# An antibody Fv against a Planctomycetota DUF2924 protein

Our target is a DUF2924 domain-containing protein from a Planctomycetota bacterium: MATKKKSAGKRGRPTALTPGQVLERTFKGKALKLKVTEDGFVLDRKSYKSLTAAAKAATGYASISGTRFWMGNDAQGGAA

Our starting Fv, with heavy (HC) and light (LC) chains each numbered sequentially: VH: EVKLHQSGAELVNPGASVKISCKAPGYTFKYHFIEWVKQRPGHGLEWIGEILRYRPKKNYNEKFKDKATFTADTSSNTAYMQLSSLTSDDSAVYYCAKIVKMYWGQGTTVTVSS VL: DIELTQSPSSMYASLGERVTITCKASQDIGNHLNWFQQKPGKSPKTLIYHASKLADGVPSRFSGSGSGQDYSLIISSLEFEDMGIYYCLQGLFEDRTFGGGTKLELK

Predicted structure:
Amino acid sequence: MATKKKSAGKRGRPTALTPGQVLERTFKGKALKLKVTEDGFVLDRKSYKSLTAAAKAATGYASISGTRFWMGNDAQGGAA
Amino acid sequence: EVKLHQSGAELVNPGASVKISCKAPGYTFKYHFIEWVKQRPGHGLEWIGEILRYRPKKNYNEKFKDKATFTADTSSNTAYMQLSSLTSDDSAVYYCAKIVKMYWGQGTTVTVSS
Amino acid sequence: DIELTQSPSSMYASLGERVTITCKASQDIGNHLNWFQQKPGKSPKTLIYHASKLADGVPSRFSGSGSGQDYSLIISSLEFEDMGIYYCLQGLFEDRTFGGGTKLELK
Repeated sequence: MATKKKSAGKRGRPTALTPGQVLERTFKGKALKLKVTEDGFVLDRKSYKSLTAAAKAATGYASISGTRFWMGNDAQGGAA
Repeated sequence: EVKLHQSGAELVNPGASVKISCKAPGYTFKYHFIEWVKQRPGHGLEWIGEILRYRPKKNYNEKFKDKATFTADTSSNTAYMQLSSLTSDDSAVYYCAKIVKMYWGQGTTVTVSS
Repeated sequence: DIELTQSPSSMYASLGERVTITCKASQDIGNHLNWFQQKPGKSPKTLIYHASKLADGVPSRFSGSGSGQDYSLIISSLEFEDMGIYYCLQGLFEDRTFGGGTKLELK
């Protein structure tokens, strides 16, 4: 059982995402690799605080759902 | 595997409200959207909106923003959709779905009496 | 708001024919497209997810293709049980959008 002691910055509950995990997507022919970190996410060597922020940066869409873009139907159990 | 079970058929008066339930597994319920979908007789599928308990997040189709309200009870792993101010246009089958896991509820028929 | 336009709205085809149904998105949706089949009186059933991946238990005669804004559902050899209505659904944006449906009937 993973200790919950150092989920700082989280609401004290684990997510389906684990630091070190890489999520891969293709958008407009470009391969995208999102690395999950302790404090957020890294895409193209830039840090983001949320899945949606990273997805907006990758696609340019204002109304994109970061959860569905990175973890949606096609990710099945998503980053799980 | 995971199944979605919806509450039974409703026959309701115009102007009333109805609350449809959708029971899902706890862990999966928390971390995946539950989608709500409307289908009137002889019509296609309409996306009403969705609820995610984890972040939390609710997204409504603008068409249904004043008609539908999503809630959820984490202790019972049940999502709810309330439909208000019912009219005959609201007579339909309503589905819940966990599209990511490819599960659909069996549907709840709502009939608004004339 | 993103729109999905399915074509055709209805069609007839013979057993054994190759059937192609299209779904065009008003914006690039990055393969975030699902295909569903609905038979009369039944809940929808997922056929294809992420544009081209076959859902468990779906016969291999079904396939999906496309990218960007243009997607197709293909039935390589039509069977009797394939009659029904087919829907596409985009899942990239906060609002999901169903296409209008394609009714498939046997000749």

The structures and binding changes we discuss are all computational predictions, not measurements.

## Around CDR-L3

We begin with LC Tyr49Val + Lys53Ile + Phe93Tyr, which is predicted to hurt binding. In the parent, framework residue LC Tyr49 rests on target Gln76, and LC Lys53 has no steady partner. LC Phe93, in CDR-L3, lies against target Tyr61 and Ser63 while its backbone hydrogen-bonds to Arg68. The variant cannot be placed reliably, and this comparison alone cannot tell us which substitution is responsible.

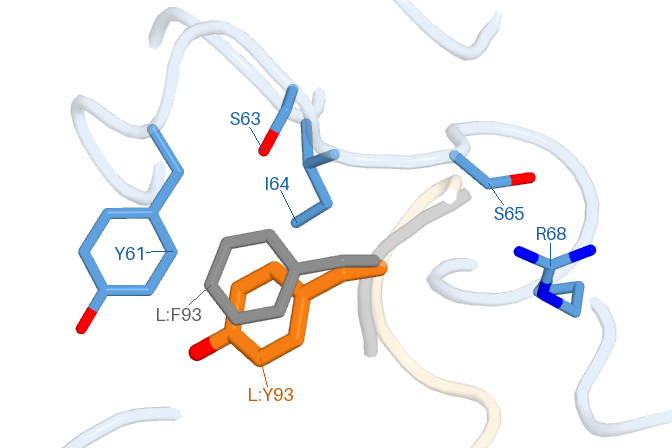
LC Phe93Tyr beside target Tyr61, Ser63 and Arg68, with the old side chain gray, the new one orange and the target's residues blue. Here and below, any dashes link polar atoms that lie close in one sampled model; the text counts only contacts that most of the models share.

Carrying HC Val100Pro + LC Glu94Asp + LC Arg96Gln, the binder is expected to attach less firmly. The parent's HC Val100 leans on target Asn73. LC Glu94 touches target Ser65 and uses its backbone to bond with Ser63 and Arg68, while LC Arg96 lies against that same arginine despite their like charges. Again the pose is uncertain, so we keep the parent.

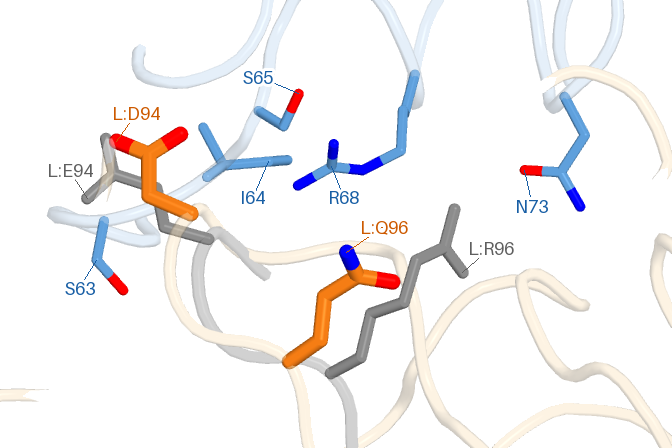
LC Glu94Asp + Arg96Gln near target Ser63, Ser65 and Arg68.

## The heavy-chain rim and LC position 93

The HC Tyr31Asn + His32Ala + Arg55Lys variant is modelled to engage the target about as strongly as the parent. All three original residues only graze the target. Now HC Asn31 meets target Met71, HC Ala32 has no steady contact, and HC Lys55 hydrogen-bonds to the backbone of target Gly12. Notice that new contacts need not bring a net gain. The parent stays.

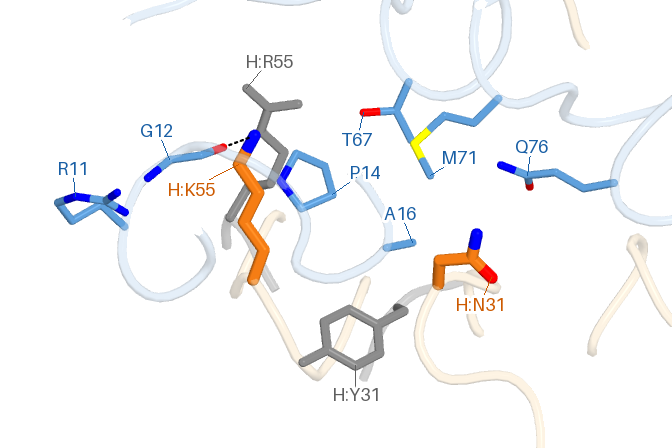
HC Tyr31Asn + Arg55Lys with target Gly12, Pro14, Thr67 and Met71.

Next we evaluate HC Tyr54Ser, which neither helps nor hurts predicted binding. The pose shifts, but this CDR-H2 position merely brushes target Thr15 with either side chain. The ring seems to contribute little, and we leave the parent as it is.

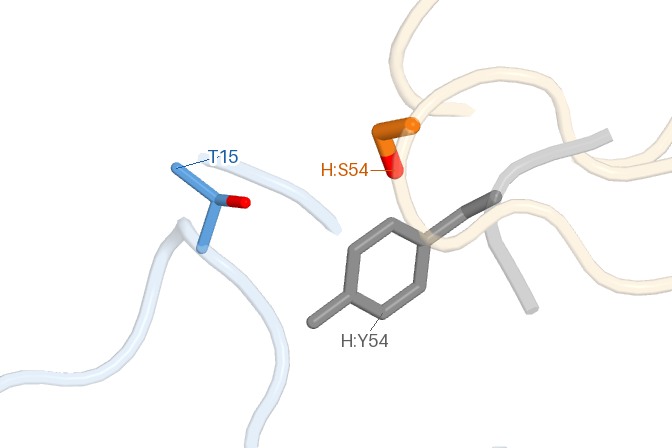
HC Tyr54Ser beside target Thr15.

With HC Arg55Gln, the binder should, by prediction, hold on about as firmly. The arginine skims target Leu51 and Thr67; the glutamine hydrogen-bonds to Thr67, and the shifted pose brings HC Tyr54 onto target Pro14. A bond at the rim may do little more than replace one to water. We do not keep it.

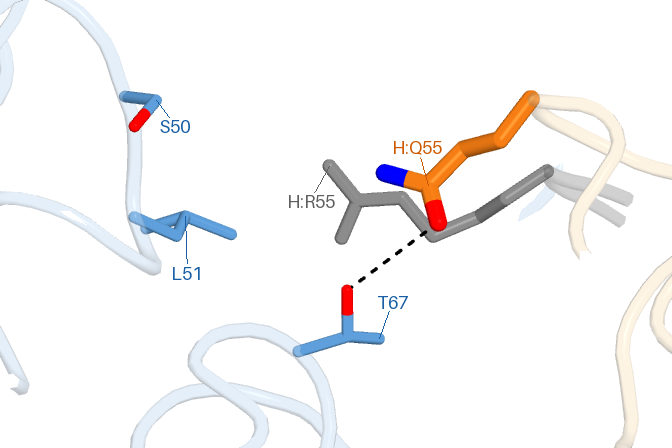
HC Arg55Gln near target Leu51 and Thr67.

The LC Phe93Tyr variant, now tested alone, is computed to engage the target less strongly than the parent. One added hydroxyl is enough to leave us without a trustworthy pose. Perhaps the space beside target Tyr61 and Ser63 cannot accommodate a longer, polar tip. This substitution could also account for our first result, though that does not clear its two companions.

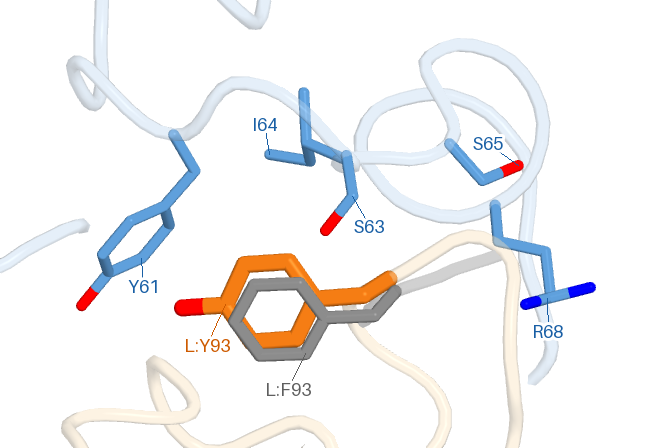
LC Phe93Tyr laid onto the parent's pose, beside target Tyr61, Ser63 and Arg68.

When we evaluate HC Lys30Gln, predicted binding is essentially unchanged. Neither side chain at this CDR-H1 position holds a steady contact with the target, so the lost charge apparently matters little. The parent stands.

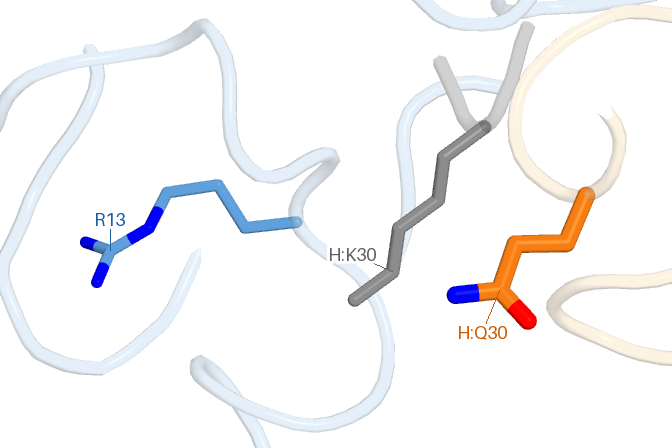
HC Lys30Gln with target Arg13.

## CDR-L1 and the surroundings of target Arg68

Carrying LC Asp28Tyr, the binder is predicted to attach more firmly. The aspartate, in CDR-L1, sits against target Lys28 and makes a backbone hydrogen bond to Tyr61. The tyrosine keeps both contacts in a shifted pose, reaches target Phe27, and hydrogen-bonds to the backbone of target Lys28. You might expect an acid to suit a lysine, but a ring that covers nonpolar surface and also offers a hydroxyl appears to suit this patch better. This becomes our parent.

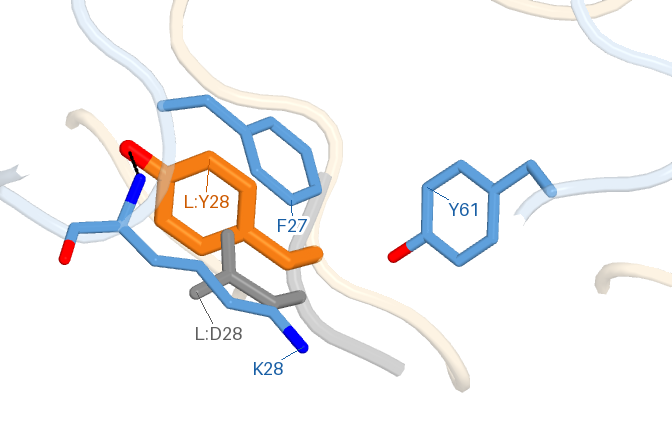
LC Asp28Tyr with target Phe27, Lys28 and Tyr61.

The HC Tyr31His + HC Tyr54Ile + LC Arg96Asn variant engages the target less strongly than that parent in the model. HC position 31 stays peripheral, and HC position 54 gives up packing on target Gly77 for a glancing touch of Thr15. LC Asn96 hardly reaches target Arg68. Removing the like charge sounds attractive, but it also removes packing; either packing loss could contribute, and we cannot separate them.

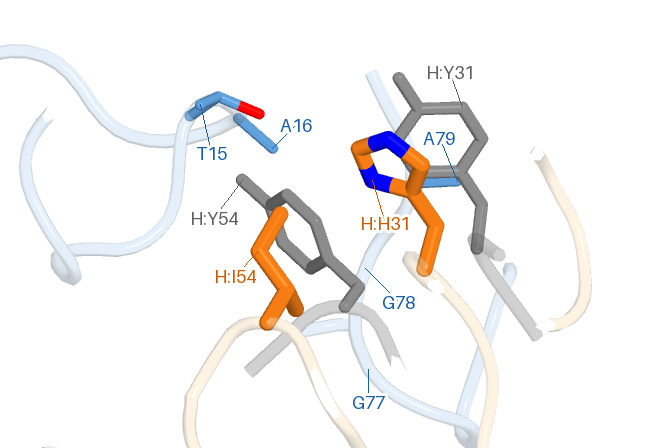
HC Tyr31His + Tyr54Ile near target Thr15, Gly77 and Gly78.

Now consider LC His32Met, which is predicted to help binding. In the parent, this CDR-L1 histidine lies on target Phe69; the methionine settles against Arg68 in the same helix. A flexible, nonpolar chain plausibly fits the arginine's hydrocarbon stem better than a rigid, polar ring does. We carry it forward.

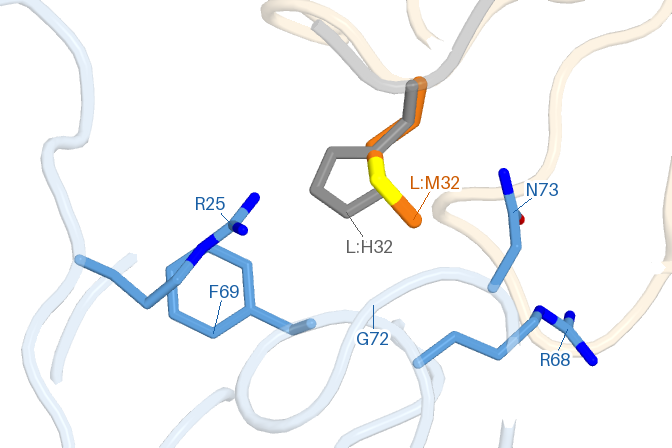
LC His32Met beside target Arg68 and Phe69.

With LC His50Ser, the binder is expected to attach just about as firmly. Shortening this CDR-L2 side chain nearly removes its contact with target Asn73. Elsewhere, HC Phe33 gains packing on target Thr67 and LC Glu94 on Ser63, which may compensate. We retain the histidine.

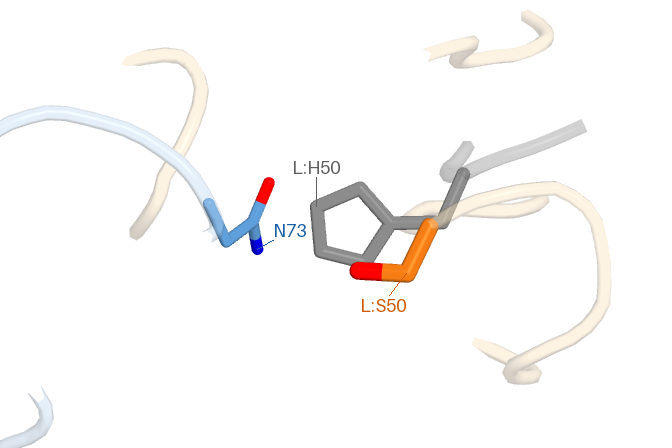
LC His50Ser beside target Asn73.

## The target loop from Tyr61 to Ser65

The LC Phe93Leu variant is modelled to engage the target far less strongly than the parent. Leucine keeps the contact with target Tyr61 and the backbone bond to Arg68, but loses Ser63. The same two secondary contacts we just saw appear again, without rescuing it. Taken with the tyrosine result, this suggests that the site needs the flat shape and particular length of phenylalanine, beyond simple hydrophobicity.

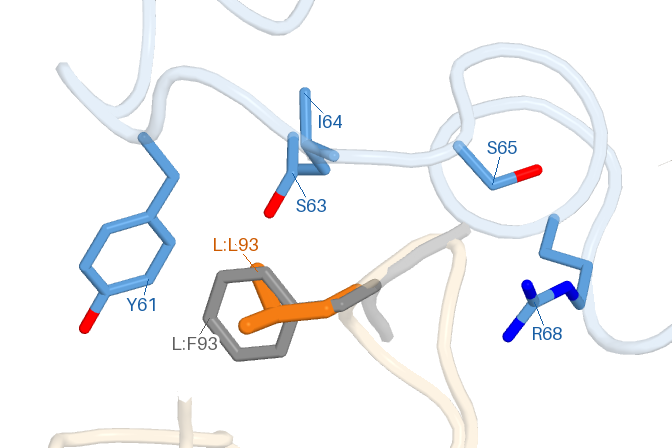
LC Phe93Leu with target Tyr61, Ser63 and Arg68.

We then evaluate HC Tyr31Ser + LC Gly91Asp + LC Phe93Tyr, which greatly hurts predicted binding. In the parent, HC Tyr31 rests on target Gln76, and the backbone of LC Gly91 bonds to target Arg68. No dependable pose emerges. We already know that LC Tyr93 is unfavorable, and an aspartate might crowd the glycine's position, but we cannot apportion the loss.

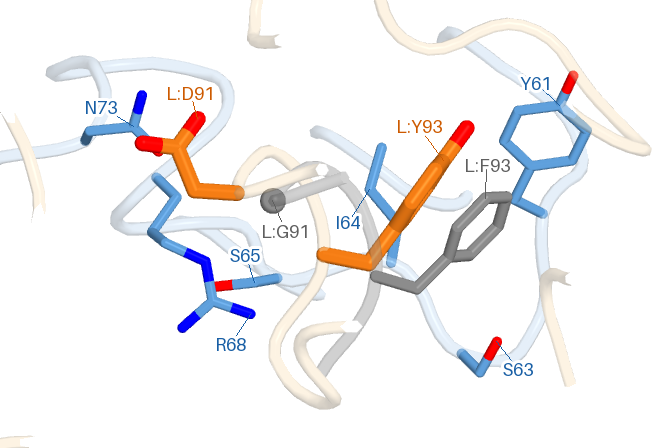
LC Gly91Asp + Phe93Tyr laid onto the parent's pose, near target Tyr61, Ser63 and Arg68.

Carrying LC Glu94Gln, the binder is computed to attach more firmly. The backbone-to-backbone bond with target Ser63 survives, while the packing on Ser65 and the backbone bond to Arg68 drop out. So the contacts do not explain the gain. Possibly a neutral amide costs less to draw out of water than a carboxylate with no salt bridge. This is the new parent.

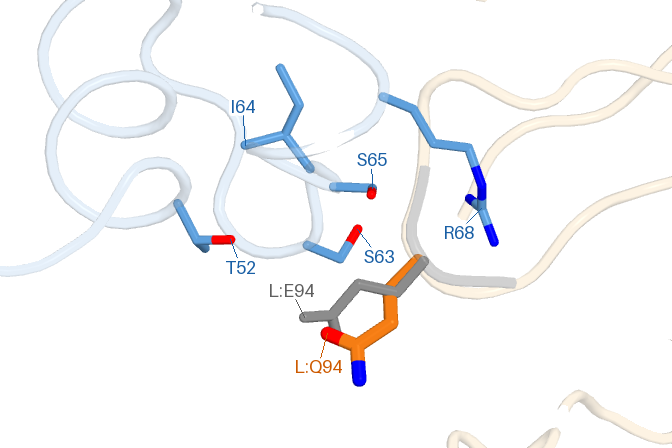
LC Glu94Gln near target Ser63, Ser65 and Arg68.

The HC Phe33Asp + HC Tyr54Lys + LC Leu92Ile variant is predicted to engage the target more strongly than the parent. HC position 33 has no steady contact before or after, and HC position 54 still only brushes target Thr15. LC Ile92 preserves the leucine's packing on target Tyr61, Ile64 and Phe69, along with its backbone bond to Ser65. As the pose shifts, LC Met32 gains target Phe69, HC Val100 loses Asp74, and HC Arg55 approaches the like-charged Arg11. The fit may be better overall, but no single substitution can take the credit. We keep all three.

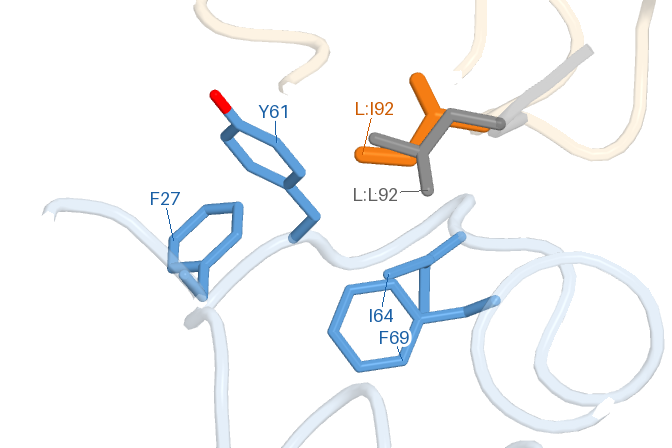
LC Leu92Ile among target Phe27, Tyr61, Ile64 and Phe69.

## The interface as a whole

That variant is our best design, with a confidently modelled interface and far better predicted binding than the start. It carries HC Phe33Asp + Tyr54Lys and LC Asp28Tyr + His32Met + Leu92Ile + Glu94Gln.

Here is its sequence: VH: EVKLHQSGAELVNPGASVKISCKAPGYTFKYHDIEWVKQRPGHGLEWIGEILRKRPKKNYNEKFKDKATFTADTSSNTAYMQLSSLTSDDSAVYYCAKIVKMYWGQGTTVTVSS VL: DIELTQSPSSMYASLGERVTITCKASQYIGNMLNWFQQKPGKSPKTLIYHASKLADGVPSRFSGSGSGQDYSLIISSLEFEDMGIYYCLQGIFQDRTFGGGTKLELK

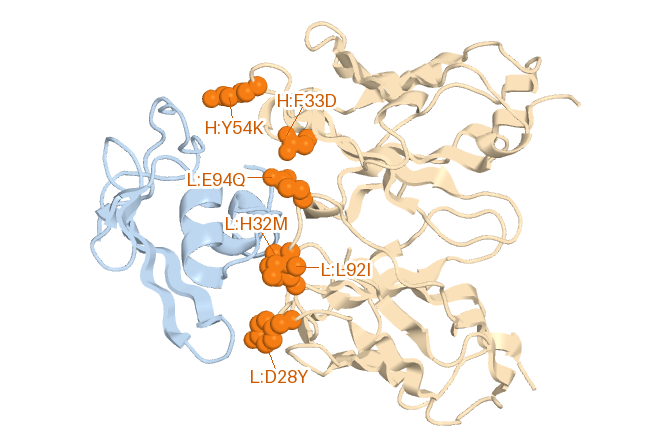
The final complex, with the target pale blue, the binder pale orange and side chains that differ from the start as orange spheres.

So what does this target want? The predictions favor an interface carried mainly by the light chain. They favor tyrosine at LC 28 against target Phe27 and Lys28, and flexible, nonpolar methionine at LC 32 against Arg68 and Phe69. In CDR-L3, they favor a branched hydrophobic residue at LC 92, phenylalanine at LC 93 and neutral glutamine at LC 94, with the loop's backbone bonding to target Ser63, Ser65 and Arg68.

Target Arg68 is the hub of the final model: it forms a salt bridge with HC Glu50 and hydrogen bonds with the backbones of LC Gly91, Phe93 and Gln94. The heavy-chain rim at positions 30, 54 and 55 looks tolerant, with little gained from single substitutions.

Above all, the predictions argue against tyrosine or leucine at LC 93. Replacing LC Gly91, LC Arg96 or HC Val100 also deserves caution, although we see those changes only in combinations predicted to weaken binding.